The target was the sHSP domain of the small heat shock protein hspJ from Dictyostelium discoideum. Its site was a stretch of β-strands where aromatic side chains lay among lysines, an arginine and other polar residues.

Target sequence: SKFTSLNPKLKIQETPNQYQIKALIPLNFNKEEISVNVKNNRLIISAFKEIKFENQEKTKLTKFEKYQKTINVSNKNLDFSSIKAQFKDNTLTITIFKQSFEKEIKINIE

The starting binder was a nanobody: QVQLQESGGGLVQAGGSLRLSCAASGSISSDAYMGWYRQAPGKQREFVAISFGTTKHPAGSVKGRFTISRDNAKNTVYLQMNSLEPEDTAVYYCNVFVNDRDYWGQGTQVTVSA

Backbone model:
């Protein structure tokens, strides 16, 4: 297998059979605030939340936290129906199997 | 690189309306966050509204008065500001957030007089 690291917070492992991404998500996000989507051969990891707080004058204020990583998966021959995601210890692990090309096609002669 | 061009700011009386526009140049995917922040003198920059995909999320302080919209074909985000109050006076900044990077416009002044 071959490890491809884009930075310390994102690790990609590709083998002949699968493609795996491990993303370290900022500590302020919970699983329910994270989404994983595939669009136009891109894997998009997104998170956002609104944080409410008060300043010294008891005024209620809002802060918006956001995170996004986009990974191009073109030319990886992936079966996106196989995609699975697990979030544990602030690490999002996404596993996608590569498509099988073994299939039998019977040609009818007329 | 994303370059942002804001327009639509100005002076308006309380109760009035303004529409801000921000056109983004360069290649922006439809999955980018586009939105608005504002900063009043002596205050921290605060979130106003954001759009990404089909999601539109105004800050609670402006809900019902401000509406964000987006034209992906023009890479442009809009902020319709209604029922303006003097407390809305601030420099309004366009923001694009994509692939963990923020891009900011120069800001446009909105002044709401009593």
């Amino acid at each position: 297998s071959k490890f491809t690291s884009l930075n310390p917070k994102l690790k990609i492992q590709e083998t002949p059979n699968q493609y795996q991404i491990k993303a370290l998500i900022p500590l302020n996000f919970n699983k329910e605030e994270i989404s994983v989507n595939v669009k136009n051969n891109r894997l998009i990891i997104s998170a956002f939340k609104e944080i409410k707080f008060e300043n010294q004058e008891k005024t209620k204020l809002t802060k918006f936290e956001k995170y996004q990583k986009t990974i191009n998966v073109s030319n990886k021959n992936l079966d996106f129906s196989s995609i699975k995601a697990q979030f544990k210890d602030n690490t999002l692990t996404i596993t996608i199997f590569k498509q099988s090309f073994e299939k039998e096609i019977k040609i009818n002669i007329e | 690189q994303v370059q942002l061009q804001e327009s639509g700011g100005g002076l308006v009386q309380a109760g009035g309306s303004l529409r801000l526009s921000c056109a983004a140049s360069g290649s922006i995917s439809s999955d980018a966050y586009m939105g608005w922040y504002r900063q009043a003198p002596g205050k921290q920059r605060e979130f106003v509204a954001i759009s990404f995909g089909t999601t539109k999320h105004p800050a609670g302080s402006v809900k019902g008065r401000f509406t964000i919209s987006r034209d992906n074909a023009k890479n442009t985000v809009y902020l319709q500001m209604n029922s303006l109050e003097p407390e809305d006076t601030a420099v309004y900044y366009c923001n694009v957030f994509v692939n963990d990077r923020d891009y900011w416009g120069q800001g446009t002044q909105v002044t709401v007089s009593a």

Numbering ran sequentially along each chain, without an antibody scheme. All structures and binding outcomes were computed, and none was checked by experiment. Every mutation was in the binder, and each mutant was compared with the parent sequence, the best design up to that point.

The first mutant combined S29→T, D31→L and Y33→E in CDR1. S29 had grazed target R42, while D31 formed a salt bridge with R42, lay against I44 and made a backbone hydrogen bond to Q68. Y33 rested on target F48 and Q68. The mutant was predicted to be a weaker binder than the parent. It could not be placed reliably, perhaps because it had lost both a charge pair and an aromatic contact.

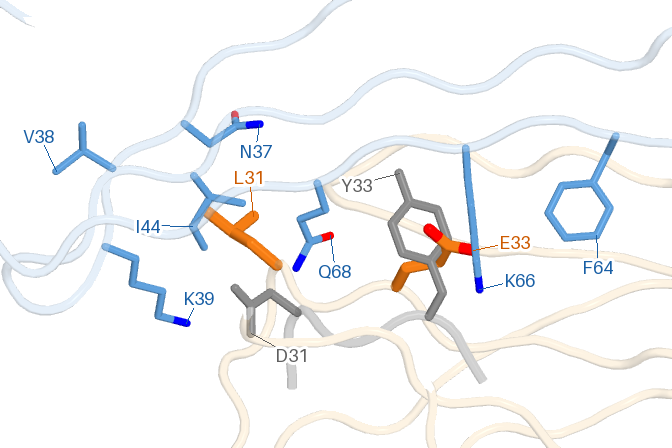
D31→L and Y33→E near target I44, K66 and Q68, with old side chains gray, new ones orange and target residues blue. Dashes in these pictures mark polar contacts in a single prediction; the text counts only contacts that most of the models share.

Y33→T came with D100→V in CDR3. Y33 had covered target F48 and Q68; D100 paired backbones with target Q68 and lay against K69 in a salt bridge. Carrying both, the binder was expected to attach less firmly. Its position was uncertain, but threonine offered little of a ring's surface, and valine could not pair with lysine's charge.

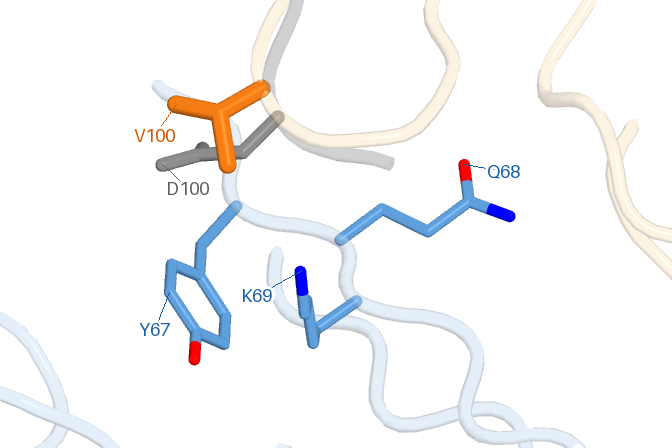
D100→V beside target Y67, Q68 and K69.

D31→V and D100→N replaced the aspartates paired with target R42 and K69. My guess from the modelling was that they weakened binding. No dependable complex emerged, plausibly because this basic patch needed acidic partners.

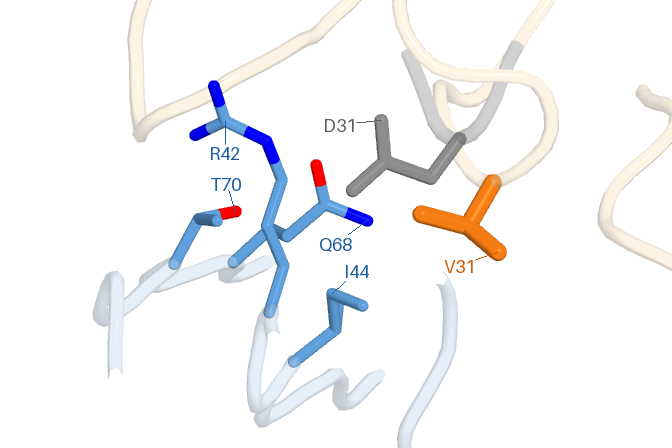
D31→V near target R42, I44, Q68 and T70.

Next, S29→D and Y33→F were joined by T55→E in CDR2. S29 had only brushed target R42, Y33 lay on F48 and Q68, and T55 had no consistent partner. This variant was predicted to be a stronger binder and became the parent sequence. D29 formed salt bridges with target K39 and R42, although D31 lost its own to R42. F33 nestled against target F48, F64 and K66, and E55 reached F48. Added charge pairing and closer aromatic packing may both have helped.

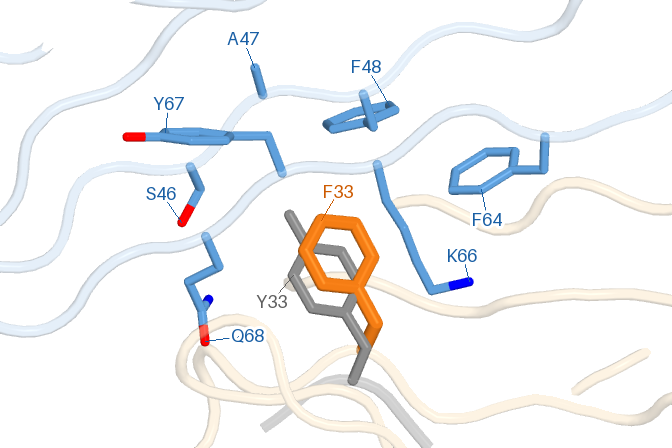
Y33→F among target F48, F64, K66 and Q68.

N95→L and F97→G altered CDR3, where N95 had skimmed target K66 and F97 lay along K66, Y67 and Q68. With these, the binder was expected to attach about as firmly, and the parent was retained. G97 kept little contact, but L95 and framework Y37 now met target F64. That packing perhaps offset the missing ring and Y37's lost hydrogen bond to target K66.

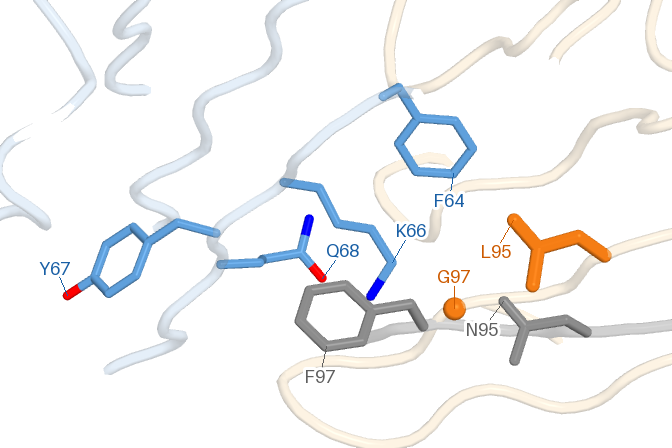
F97→G and N95→L near target F64, K66, Y67 and Q68.

I50→H in CDR2 accompanied N99→K in CDR3. I50 had pressed against target F64 and K66, and N99 hydrogen-bonded with Q68 and T70 through backbone atoms. The prediction was that binding weakened sharply. The complex was unresolved; histidine may have suited the greasy contact poorly, and lysine brought positive charge toward a basic surface.

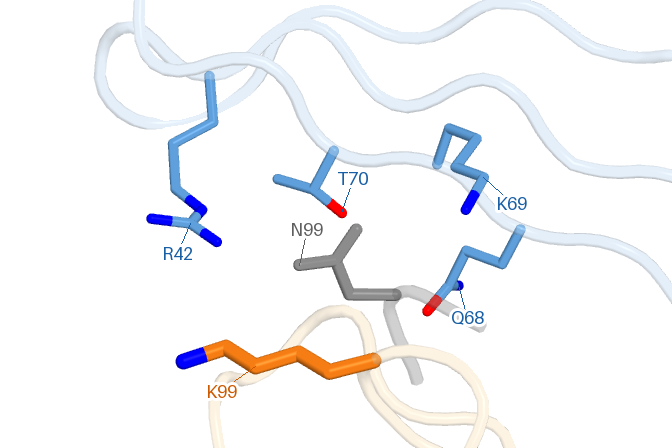
N99→K near target R42, Q68, K69 and T70.

F97→P and D102→Q replaced the ring along target K66 to Q68 and a CDR3 aspartate then only grazing K66. The result was a much weaker predicted binder, with no trustworthy placement. Proline may have distorted the loop where it followed the target strand.

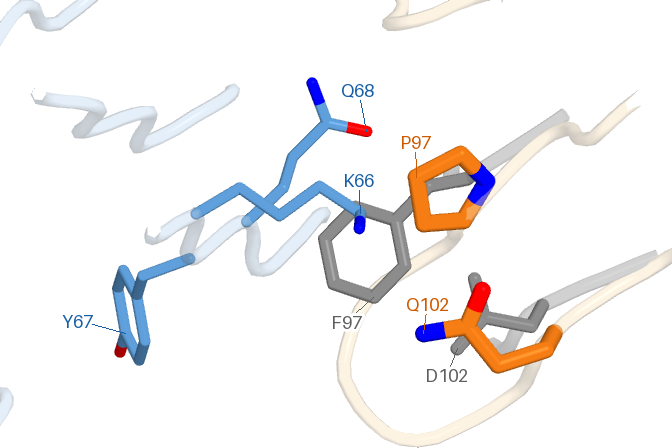
F97→P and D102→Q, laid onto the parent's pose, beside target K66, Y67 and Q68.

E55→N and D100→N neutralized side chains resting on target F48 and K69, respectively. Carrying them, the binder was expected to hold less firmly. No clear arrangement was found. Asparagine kept aspartate's shape, so the missing charge opposite target K69 was a suspect, though E55 had changed too.

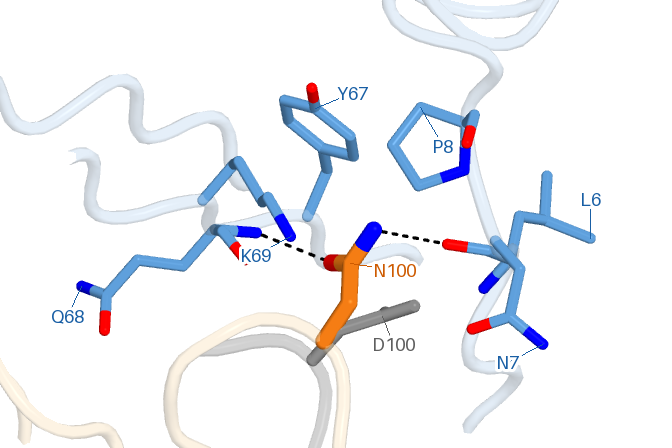
D100→N near target Y67, Q68 and K69.

D29→Y, F33→Y and N99→P changed the partner of target K39 and R42, the ring on F48, F64 and K66, and the link to Q68 and T70. The modelling suggested greatly weakened binding and left the docking uncertain. Y33 had been tolerated at the start, which cast more suspicion on the lost acid and on proline, with no backbone NH to donate.

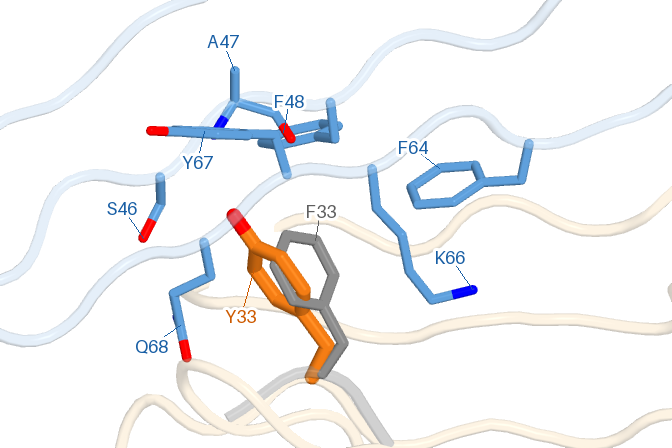
F33→Y, laid onto the parent's pose, among target F48, F64 and K66.

D100→I and D102→Y put hydrophobic bulk in place of the aspartates bridging to target K69 and brushing K66. This mutant was predicted to bind far more weakly. It found no convincing position, probably because CDR3 no longer complemented the lysines.

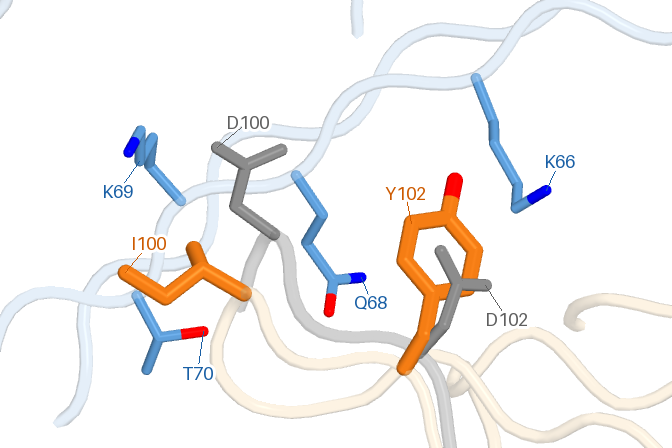
D100→I and D102→Y, laid onto the parent's pose, near target K66 and K69.

D31→E was paired with F52→H in CDR2. D31 had contacted target I44 and Q68, and F52 lay over S46 and F48. Carrying the pair, the binder was expected to attach more firmly, and it became the parent sequence. E31 kept the aspartate's contacts, while H52 stayed on target F48 and hydrogen-bonded to S46. D29 lost its salt bridge to target K39. The new hydrogen bond may have helped, but neither mutation was tested alone.

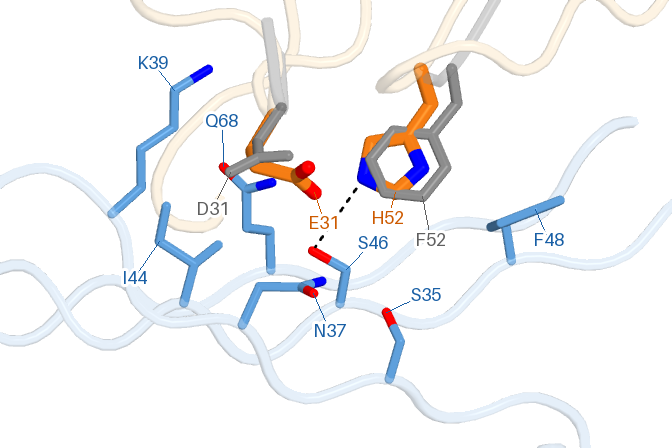
D31→E and F52→H near target I44, S46, F48 and Q68.

F97→L and D100→F replaced the ring on target K66 and Y67 and the acid paired with K69. My reading of the prediction was that binding weakened greatly. With no reliable structure, I could only infer that an aromatic ring was a poor substitute for that salt bridge.

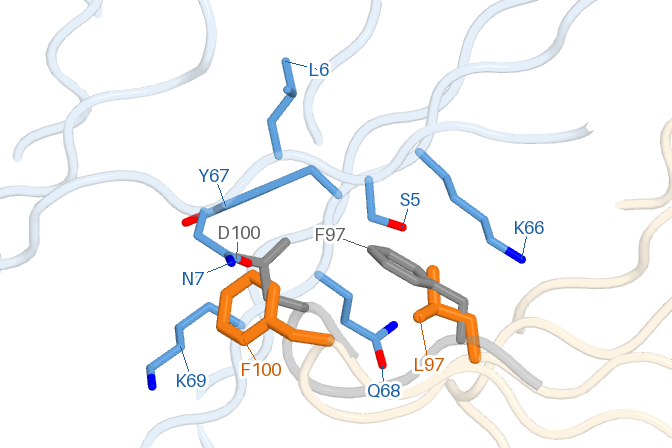
D100→F and F97→L beside target K66, Y67, Q68 and K69.

N95→K and N99→Y changed an asparagine at the fringe of target K66 and another hydrogen-bonded to Q68 and T70. The variant was a far weaker binder in the modelling, and its orientation was unsettled. Lysine may have repelled target K66, and tyrosine may have crowded the strand.

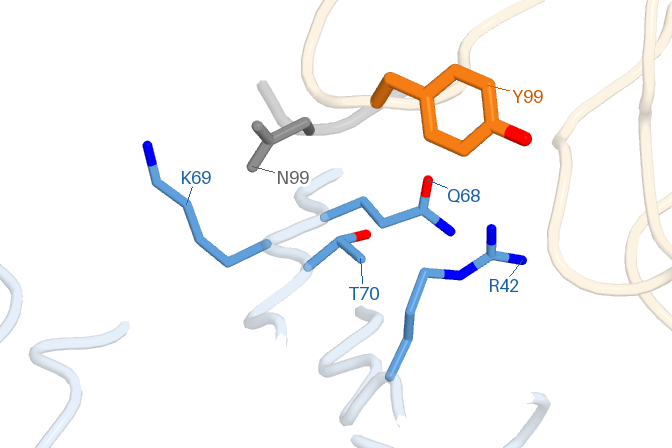
N99→Y near target R42, Q68, K69 and T70.

D29→N, S30→D and I50→E followed. D29 had paired with target R42, S30 hydrogen-bonded to K39, and I50 leaned on F64 and K66. So altered, the binder was expected to attach less firmly. D30 and E50 gained salt bridges to target K39 and K66, but N29 lost R42. Extra charge pairs were apparently not enough, perhaps because R42 mattered more or because glutamate was costly to bury beside target F64.

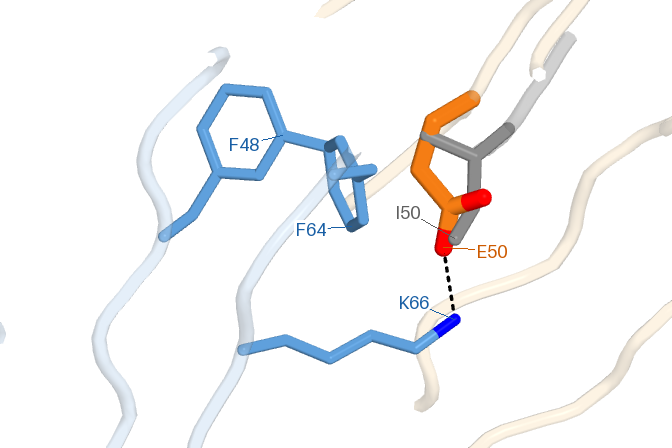
I50→E beside target F48, F64 and K66.

S30→Q and F97→S replaced the hydrogen-bond partner of target K39 and the ring on K66 and Y67. The prediction was that they weakened binding. Q30 scarcely reached target K39, and S97 touched only K66. Both losses may have counted, here without a leucine at binder position 95 to compensate.

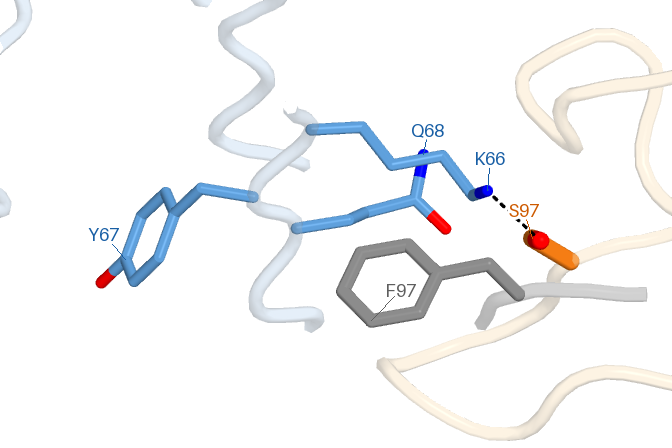
F97→S beside target K66, Y67 and Q68.

F33→P, I50→R and D102→E came together. F33 had spanned target S46, F48, F64 and K66, I50 shared F64 and K66, and D102 now formed a salt bridge with K66. This was a much weaker predicted binder, with no credible docking. Removing the ring and placing arginine near a target lysine seemed likelier causes than lengthening the acid.

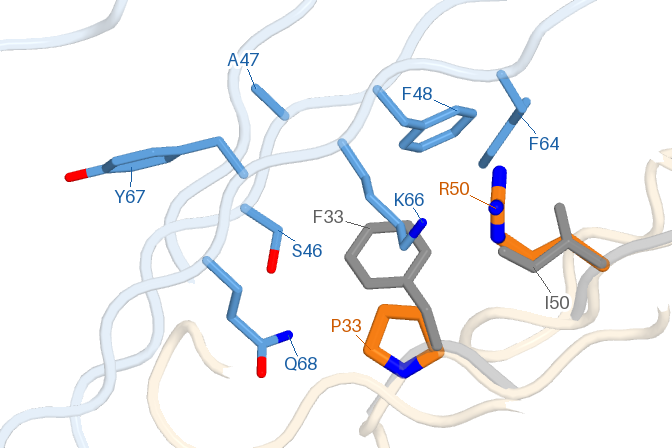
F33→P and I50→R, laid onto the parent's pose, near target F48, F64 and K66.

D29→A and F97→W changed the acid on target R42 and the ring on K66 and Y67. Carrying these, the binder was expected to hold less firmly. A29 made no lasting contact, although E31 took over target R42, and W97 extended to Q68. The larger ring may have shifted the fit, since binder I50 lost target K66 and binder H57 lost F64.

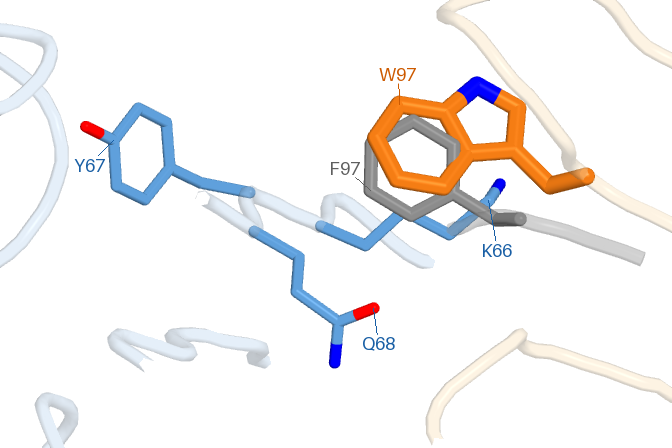
F97→W beside target K66, Y67 and Q68.

D29→E, S30→R and D102→G altered the partners of target R42, K39 and K66, respectively. My guess from the modelling was that binding weakened severely. The binder had no well-defined position; arginine facing target K39 and the loss of an acid at K66 were both plausible causes.

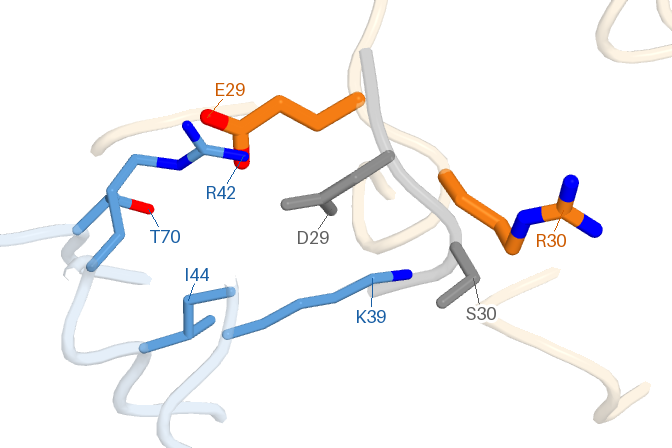
D29→E and S30→R near target K39, R42, I44 and T70.

H52→F and G53→R changed adjacent CDR2 residues. H52 had hydrogen-bonded to target S46 and rested on F48, while G53 had no steady partner. The mutant was predicted to be a much stronger binder and became the parent sequence. F52 again covered target S46 and F48, so the hydrogen bond was evidently dispensable. R53 only brushed target S35, N37 and S46, and these contacts did not explain so large a gain.

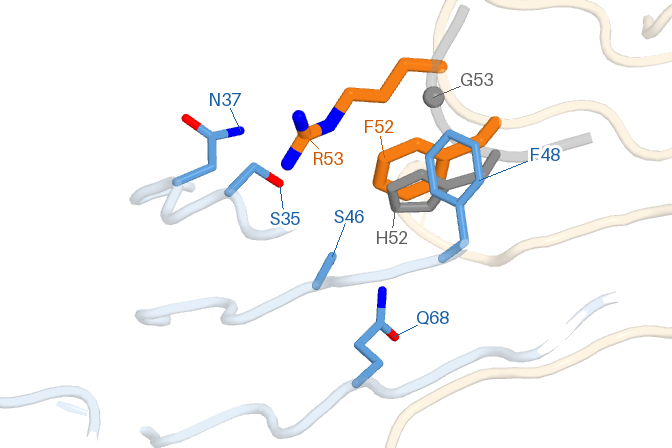
H52→F and G53→R near target S35, N37, S46 and F48.

That mutant was the best overall, carrying S29→D, D31→E, Y33→F, G53→R and T55→E. It was predicted to bind far better than the start, with moderate confidence in the modelled interface.

Final sequence: QVQLQESGGGLVQAGGSLRLSCAASGSIDSEAFMGWYRQAPGKQREFVAISFRTEKHPAGSVKGRFTISRDNAKNTVYLQMNSLEPEDTAVYYCNVFVNDRDYWGQGTQVTVSA

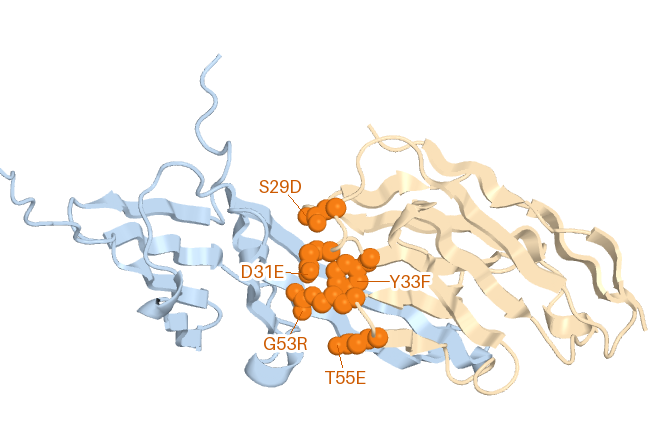
The final complex, with the target pale blue, the binder pale orange and side chains that differ from the start as orange spheres.

Because mutations always came in groups, the lessons for single positions remained inferences. The predictions favored a hydrophobic center, with binder F33, F47, I50 and F52, assisted by H57, covering target F48 and F64. Binder F97 lay along target K66 to Q68, though it could be spared when leucine occupied position 95.

Around that center, they favored acids facing the target's bases: binder D29 at R42, D100 at K69 and D102 at K66. They also favored an acid at binder position 31, a small serine at 30 hydrogen-bonding to target K39, and N99 and D100 holding the strand from Q68 to T70. They disfavored mutants that stripped those acids, put proline at the interface, removed the ring at 33, or made 50 polar or charged. Positive charge facing the target's lysines also fared poorly, whereas arginine was accommodated at binder position 53, on the edge of the site.